# Designing a minibinder for adenine phosphoribosyltransferase

An arginine stands out at this site on adenine phosphoribosyltransferase from Pelagibacter ubique, lying where acidic, basic and aromatic side chains of the binder all meet the target. The binder is a 64-residue minibinder with two helices. All structures and binding outcomes described here come from computation, not measurement.

Target sequence: MNLKDYIRSIPDYPKKGILFRDITTLIKDADAFEECINQIIERSKNYKIDKIAAIESRGFVFASAVSYLLKKPFIMFRKKNKLPAETHSVDFELEYGTATIEVHKDSIDKDDSVLIIDDLIATGGTAEAAAKLVEMSNAKIAAFVFAINLFDLGGSDNLVKKGYKVENLMDFPGH

Starting binder sequence: QQFSPDMTEEEFLNFLDGLMEMFKRRREAVRRKYGNSKEGKDLVRALDLKVIAIITELARDYYW

This is the structural model for those sequences.
């Protein structure tokens, strides 16, 4: 099975020059979704993993299944003001504003090794913010796992240059 | 103007047009300063890839 065949690619969407990679066609196919999760699990065997974290909301789709199968705790990173208890918070700058992600302070313990899962990486800015949340708990990033890597947009390469381990299931050009 | 996932599609597409125009002006400024030098060409390519990456992430956040 080739997972890339299950990704719908939409040229010039939402604007000319953008090649949109739609993962919903993969998720709706039960065999393809199972294979995607199995590949994440296979890649994860390279790392010591205490906890699995994901970024809302698309990362949750993959992380919940992986967490269940590996019997590892699942930790949610959420947008600002979505979590009901005390949080660590990271603001990060964007060309057009700022964004925030948060995690409950009691989710990640000192010296935990955390696998971070998301559906796609483009610039890597959200992934870097997620790493900071883990590090604020004095824990470590085991690896990042992305289903889709838009390899020419630089996010994955930048994470690698910063010393993170990155596993990408499907490489696509971003343009 | 700020991005919100609650904006109408018309508002979202107009927001993207504004971002594309901002990067077009940055691209023009690079061309004025560096001309057709290798450094100028590399900077233009970096700007072009950056706006694509930003719009890709915004579309993912708005539609998905």
């Amino acid at each position: 099975m080739n997972l890339k065949d299950y990704i719908r690619s939409i040229p010039d969407y939402p604007k000319k020059g953008i090649l949109f990679r739609d993962i919903t066609t993969l998720i709706k196919d039960a065999d393809a979704f199972e294979e995607c999760i199995n590949q994440i699990i296979e890649r994860s065997k390279n790392y010591k993993i205490d906890k699995i974290a994901a970024i809302e909301s698309r990362g949750f789709v993959f992380a919940s299944a992986v967490s269940y199968l590996l019997k590892k705790p699942f930790i949610m990173f959420r947008k600002k003001n979505k979590l009901p208890a005390e949080t660590h918070s990271v603001d990060f700058e964007l060309e057009y504003g700022t964004a925030t992600i948060e995690v409950h302070k009691d989710s990640i313990d000192k010296d935990d090794s955390v696998l971070i899962i998301d559906d796609l990486i483009a610039t890597g800015g959200t992934a870097e913010a997620a790493a900071k949340l883990v590090e604020m708990s004095n824990a470590k990033i085991a690896a990042f796992v992305f289903a889709i890597n838009l390899f020419d947009l630089g996010g994955s390469d930048n994470l690698v240059k910063k010393g993170y381990k990155v596993e990408n299931l499907m490489d696509f050009p971003g343009h | 103007q700020q991005f919100s996932p609650d904006m109408t599609e018309e508002e979202f597409l107009n927001f993207l047009d504004g971002l594309m125009e901002m990067f077009k002006r940055r691209r023009e400024a690079v061309r004025r300063k560096y001309g057709n030098s290798k450094e100028g060409k590399d900077l233009v390519r970096a700007l072009d890839l950056k706006v694509i990456a930003i719009i890709t992430e915004l579309a993912r956040d708005y539609y998905w």

That arginine is target R58, met by binder R60, D61 and W64. The binder's first helix lies against target P14, K15, E95 and Y96, and its second also reaches target I18, A122, T123 and L153. Each mutant is made from the running best, initially the starting design, and compared with it.

## The second helix and the tail

What happens when K50R replaces lysine with arginine in the binder's second helix?

Result: Predicted binding is stronger, and K50R is carried forward. Both side chains rest against target E95 and form a salt bridge with it, although binder R26 loses its own bridge to E95 in the mutant. Arginine's broad, flat charged group may pair better with the carboxylate, but the contacts alone do not explain the gain.

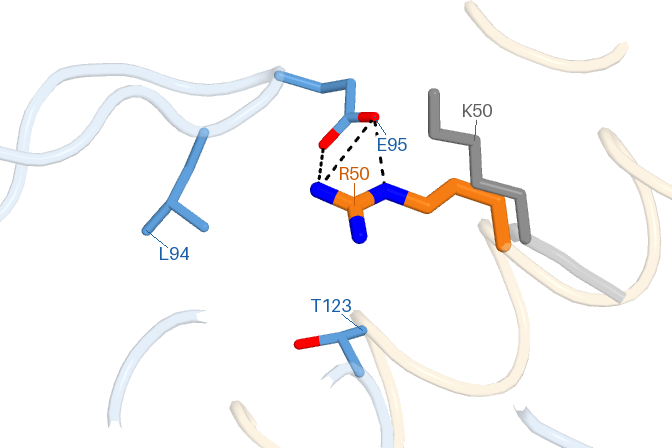
K50R is shown near target L94, E95 and T123, with the old side chain gray, the new one orange and target residues blue. The close-ups each come from a single predicted structure, whose polar contacts are dashed; the text goes by what most predictions agree on, which may be fewer bonds.

How do D48R and E57D, both in the second helix, fare together?

Result: The mutant ranks better and becomes the running best. Binder position 48 has no steady contact with the target before or after its charge reversal. The shorter D57 keeps the hydrogen bonds to the side chain and backbone of target T123 but leaves target A122, which binder T56 now touches. Binder Y63 loses contact with target P14. Aspartate may hold those bonds with less flexibility to give up, though neither edit can be credited separately.

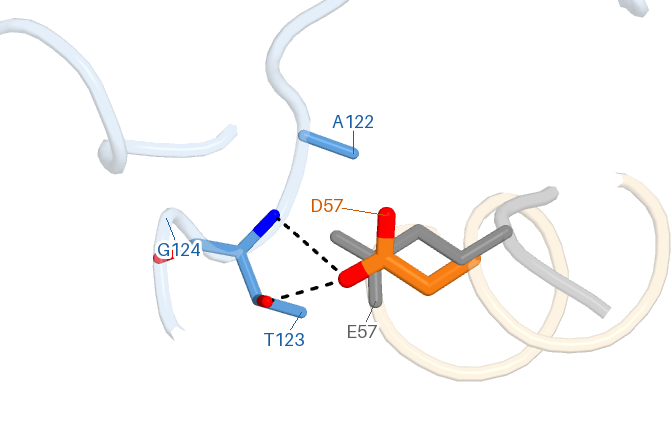
E57D is shown with target A122, T123 and G124.

What do L49M and R50Y do at neighboring positions of this helix?

Result: The modelled interaction gets much weaker, and neither edit is kept. Binder M49 still touches target H175 but no longer L153. Binder Y50 lies against target E95 without a charge to pair with it, and binder R26 resumes its bridge to that glutamate. Losing the salt bridge from position 50 is a plausible cause, though the methionine may contribute.

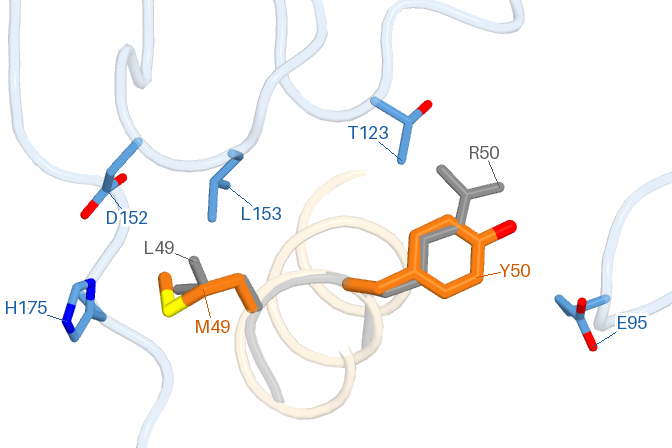
L49M and R50Y appear with target E95, T123, L153 and H175.

What follows from A53M in the second helix and W64Y at the binder's tip?

Result: The pair is computed to be strongly unfavorable and is dropped. Binder A53 nestles among target A122, T123 and L153. Methionine keeps only the latter two, and binder I52 also loses target L153. At the tip, Y64 retains target T24 and R58, adds F20, and hydrogen bonds to D22 and the backbone of I23. Crowding at position 53 may outweigh these additions, but the tyrosine's own effect is unresolved.

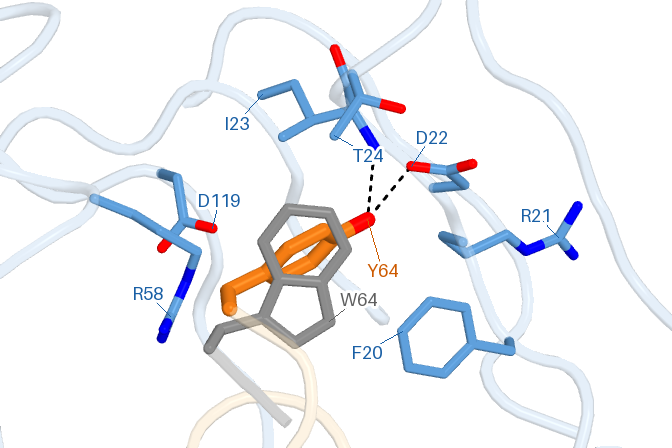
W64Y is shown among target F20, D22, I23, T24 and R58.

## The first helix and the loop before it

How does the first helix respond to L13Q and L16I?

Result: Predicted binding is essentially unchanged, so the running best stays. Binder Q13 remains against target K15 and adds a hydrogen bond to it, while binder I16 keeps K15 but loses target P14. The changes could offset each other, or both could matter little.

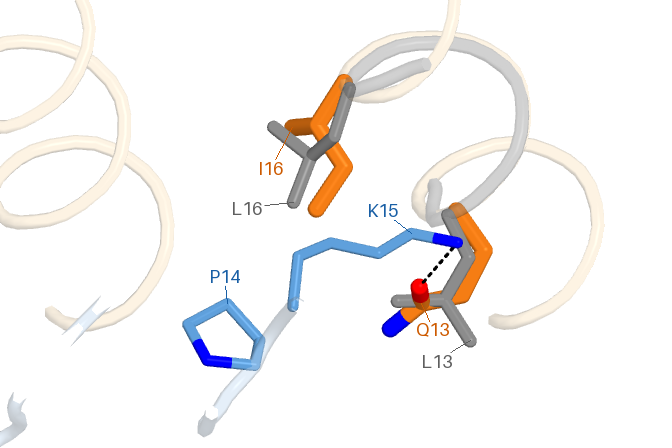
L13Q and L16I are drawn beside target P14 and K15.

What if F3V, in the binder's opening loop, accompanies A53M?

Result: This mutant ranks far worse and is set aside. The smaller V3 gives up phenylalanine's contact with target Y96, and M53 again misses target A122. Among other shifts, binder Q2 gains a hydrogen bond to the backbone of target T98, while binder D61 loses a salt bridge to target K79. Lost aromatic packing, added bulk at position 53, or both could be responsible.

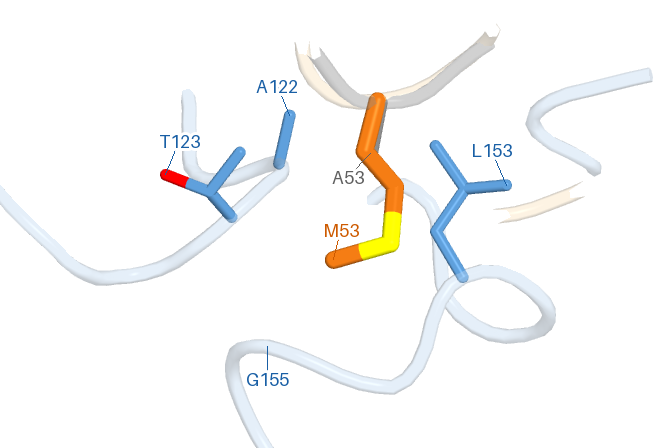
A53M is shown with target A122, T123, L153 and G155.

## The middle of the interface

What comes of A53Y and I55M in the center of the second helix?

Result: Predicted binding is far weaker, and the edits are discarded. Binder Y53 leaves target A122 and T123, lying against L153 and H175 and hydrogen bonding to the backbone of D152. Binder M55 keeps target I18 but loses P14. The ring appears too large for the place alanine occupies, although its effect cannot be separated from that of I55M.

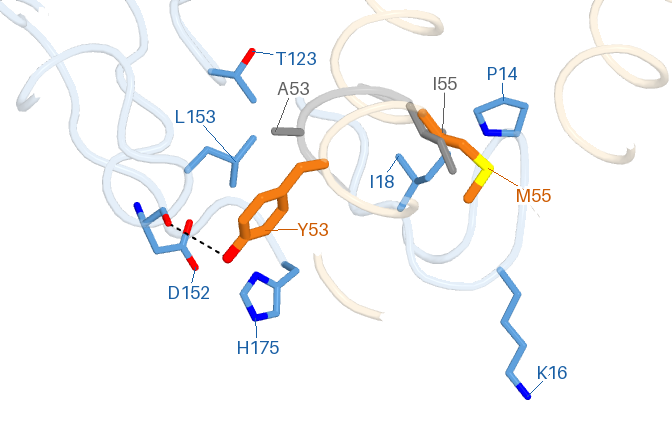
A53Y and I55M appear with target P14, I18, T123, D152, L153 and H175.

How does the design fare with an edit in each helix, L16W and D57T?

Result: The modelled interaction gets much weaker, leaving the running best in place. Binder T57 touches target Y96 and lacks aspartate's hydrogen bonds to target T123. The bulky W16 trades target P14 for I18, while nearby binder D17 and M20 both lose their hold on target K15. A carboxylate probably suits the hydrogen bond donors of T123 better than threonine does, but the disturbed first helix may matter as well.

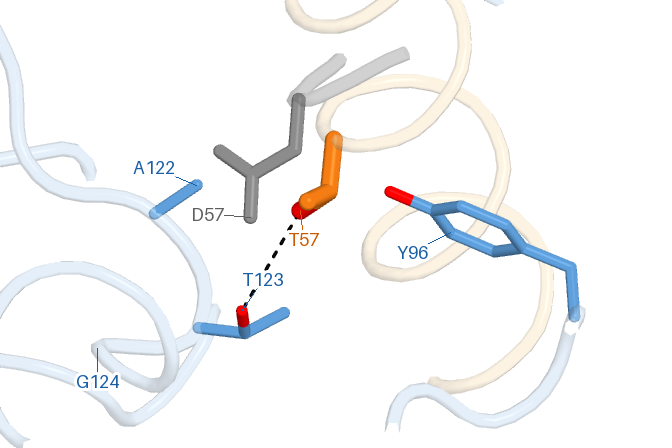
D57T is shown with target Y96, A122, T123 and G124.

What does A53N do on its own?

Result: The edit is computed to be highly unfavorable, so alanine stays. Binder N53 touches target T123 and L153 but not A122. Its neighbors loosen too: binder L49 and I52 lose target L153, and binder T56 loses target A122. This suggests a tight spot where even a modestly larger side chain pushes the helix away, which also fits the methionine and tyrosine mutants.

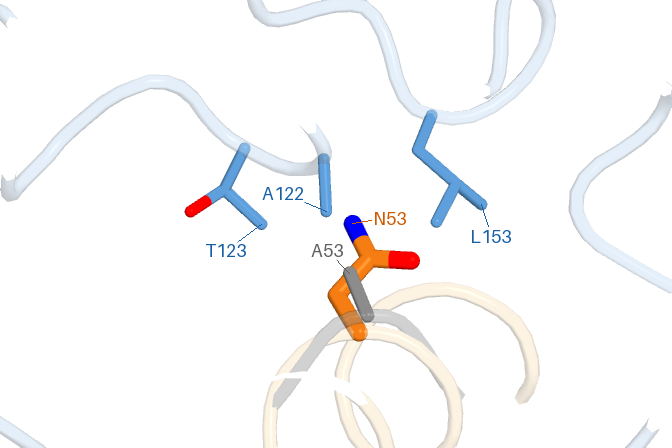
A53N is drawn with target A122, T123 and L153.

What happens when R50E reverses the charge at binder position 50?

Result: The mutant ranks far worse, and arginine is retained. The computation finds no reliable placement for this binder, so its contacts cannot be described. The edit removes the side chain that bridges to target E95 and would bring two negative charges together, making repulsion a reasonable inference.

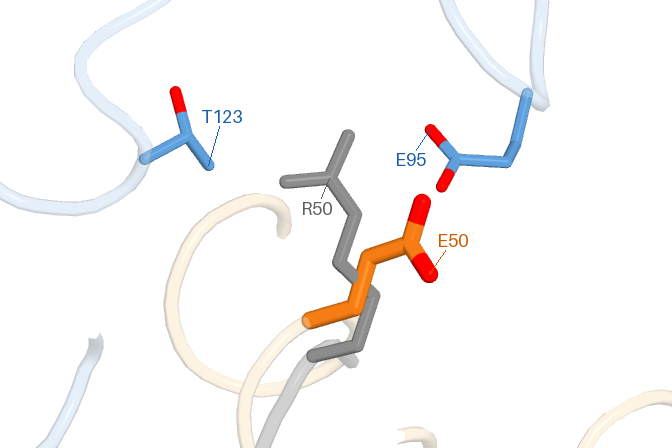
R50E is shown near target E95 and T123, with the mutant laid onto the earlier design's pose.

What is the effect of F15Y in the first helix with A59V in the second?

Result: The modelled interaction holds about steady, and neither edit is adopted. Binder Y15 stays against target Y96 and adds a hydrogen bond to its backbone, while V59 touches target P14 and F20 as alanine does. Among other shifts, binder A53 loses target A122. That loss alone therefore seems insufficient to explain the outcomes with larger residues at position 53.

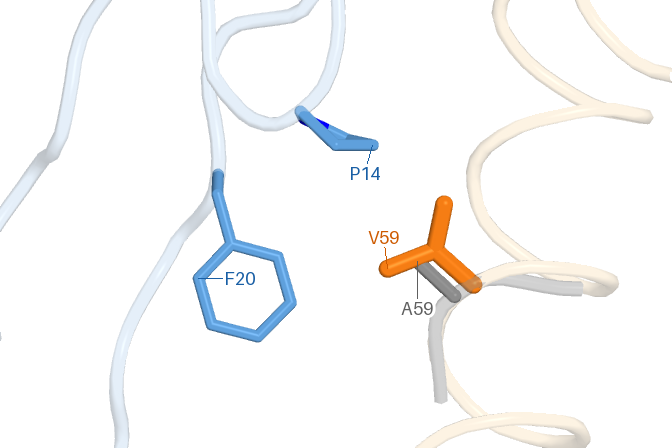
A59V appears beside target P14 and F20.

How do A53I and R60S, both in the second helix, compare with the running best?

Result: Predicted binding is much weaker, and both are rejected. Binder R60 forms salt bridges with target D118 and D119, hydrogen bonds to the backbone of L120 and lies against F20 and R58, despite the latter's like charge. Serine only grazes target R58 and L120. Binder I53, meanwhile, keeps only target L153. Both edits plausibly hurt, one by removing charge pairing and the other by crowding, but their shares are unknown.

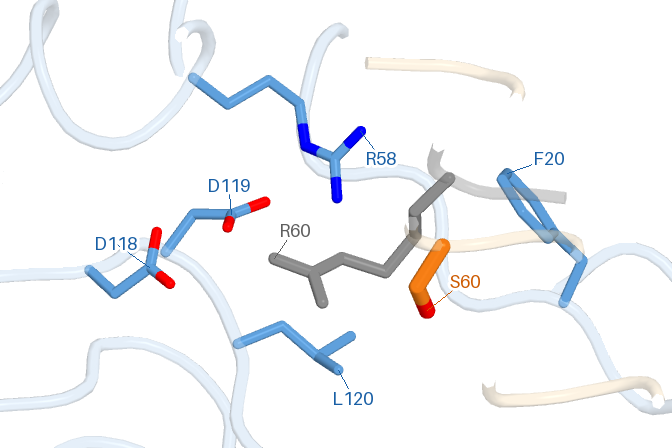
R60S is shown with target F20, R58, D118, D119 and L120.

## Around target I18, L153 and H175, and the binder's tip

What does I52S change in the second helix?

Result: The modelled interaction gets weaker, so isoleucine remains. Binder I52 sits against the nonpolar target residues I18 and L153, whereas serine merely brushes them and H175. Binder F23 also loses contact with target E95. A small polar side chain probably leaves this hydrophobic patch poorly covered.

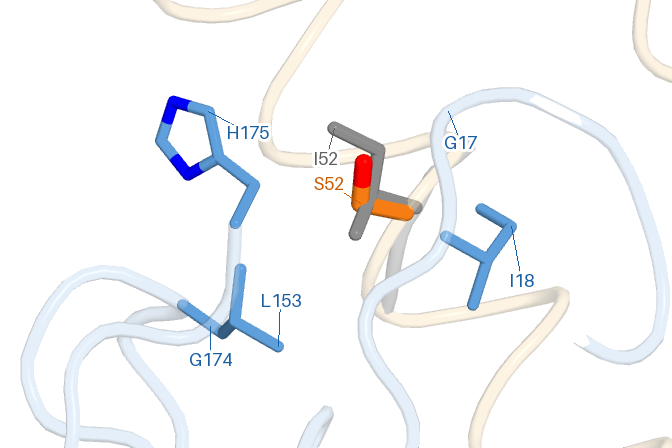
I52S is drawn with target I18, L153 and H175.

What about L49K, which places a positive charge one helical turn earlier?

Result: The mutant ranks about the same and is not carried forward. Binder K49 touches target L153 and H175, just as leucine does. The hydrocarbon stretch of lysine may stand in for leucine while its charged end stays in water.

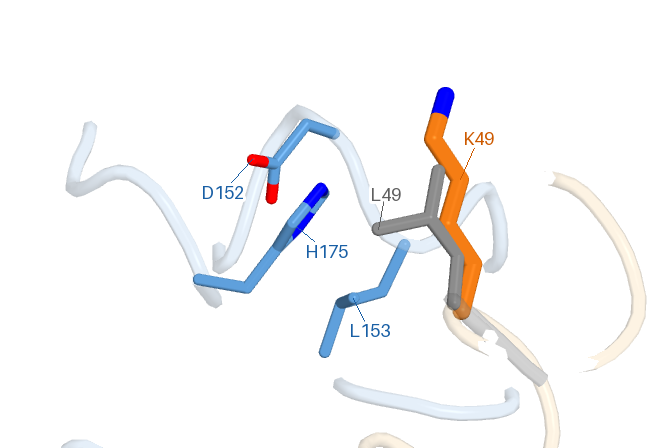
L49K appears with target D152, L153 and H175.

How does R45Q, which removes a charge another turn back, affect the design?

Result: The edit is computed to be roughly neutral, and R45 stays. Either side chain makes only glancing contact with target H175, so this position seems to lie at the fringe of the interface.

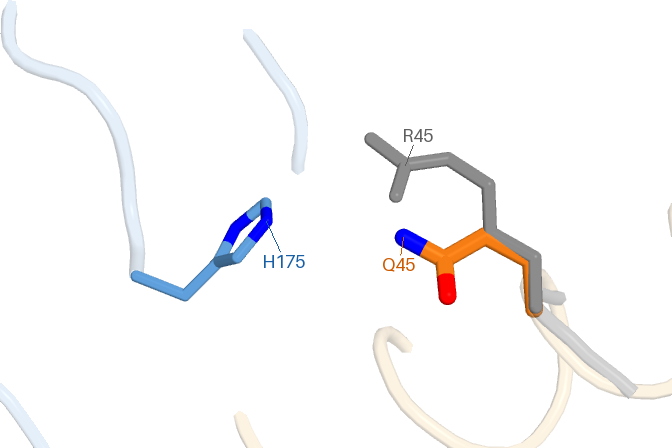
R45Q is shown near target H175.

What happens with T56I in the second helix and W64F at the tip?

Result: Predicted binding is stronger, and both edits join the running best. Binder T56 touches only target A122, whereas isoleucine also reaches target I18 and L150, nonpolar partners suited to a side chain without a hydroxyl. Binder F64 keeps target R58, trades T24 for F20, and hydrogen bonds through its own backbone to target S57. Better hydrophobic packing is a likely explanation, though either edit or both could supply the gain.

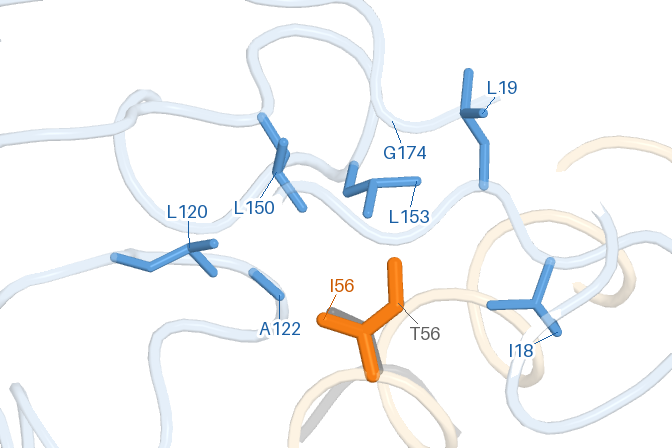
T56I is shown among target I18, L120, A122, L150 and L153.

## The whole interface

The best design overall carries D48R, K50R, T56I, E57D and W64F. It ranks far better than the start, and its interface is predicted with confidence.

Final binder sequence: QQFSPDMTEEEFLNFLDGLMEMFKRRREAVRRKYGNSKEGKDLVRALRLRVIAIIIDLARDYYF

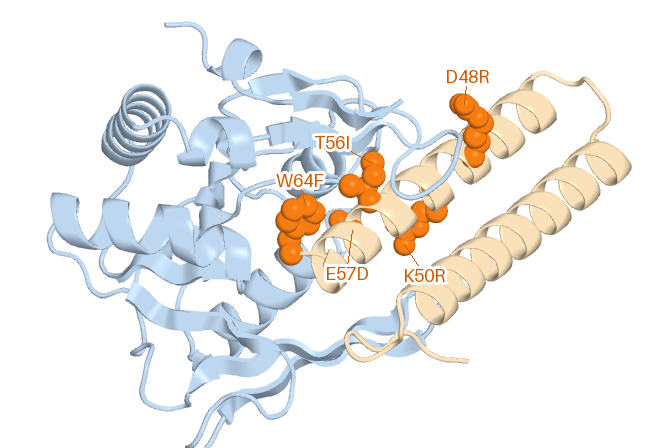
The whole final complex is shown with the target pale blue, the binder pale orange and the side chains that differ from the start as orange spheres.

The predictions favor a second helix that matches the target's polar groups. Arginine at binder position 50 pairs with target E95, aspartate at 57 hydrogen bonds to target T123, and arginine at 60 reaches target D118 and D119. Single edits support the choice at 50, while the evidence at 57 and 60 comes from paired edits.

Between these positions, the predictions favor a small alanine at 53 and a sizeable hydrophobic side chain at 52. Isoleucine at 56 and phenylalanine at 64 are favored as a pair. Binder F3, F15, L19 and L58 supply nonpolar cover for target Y96, and the first helix also holds target P14 and K15. Binder positions 13, 15, 16, 45, 49 and 59 each tolerate a substitution without a clear predicted gain.

The predictions argue most clearly against enlarging binder position 53, placing a negative charge at 50, or making 52 small and polar. Less directly, they also argue against giving up the carboxylate at 57 or the arginine at 60.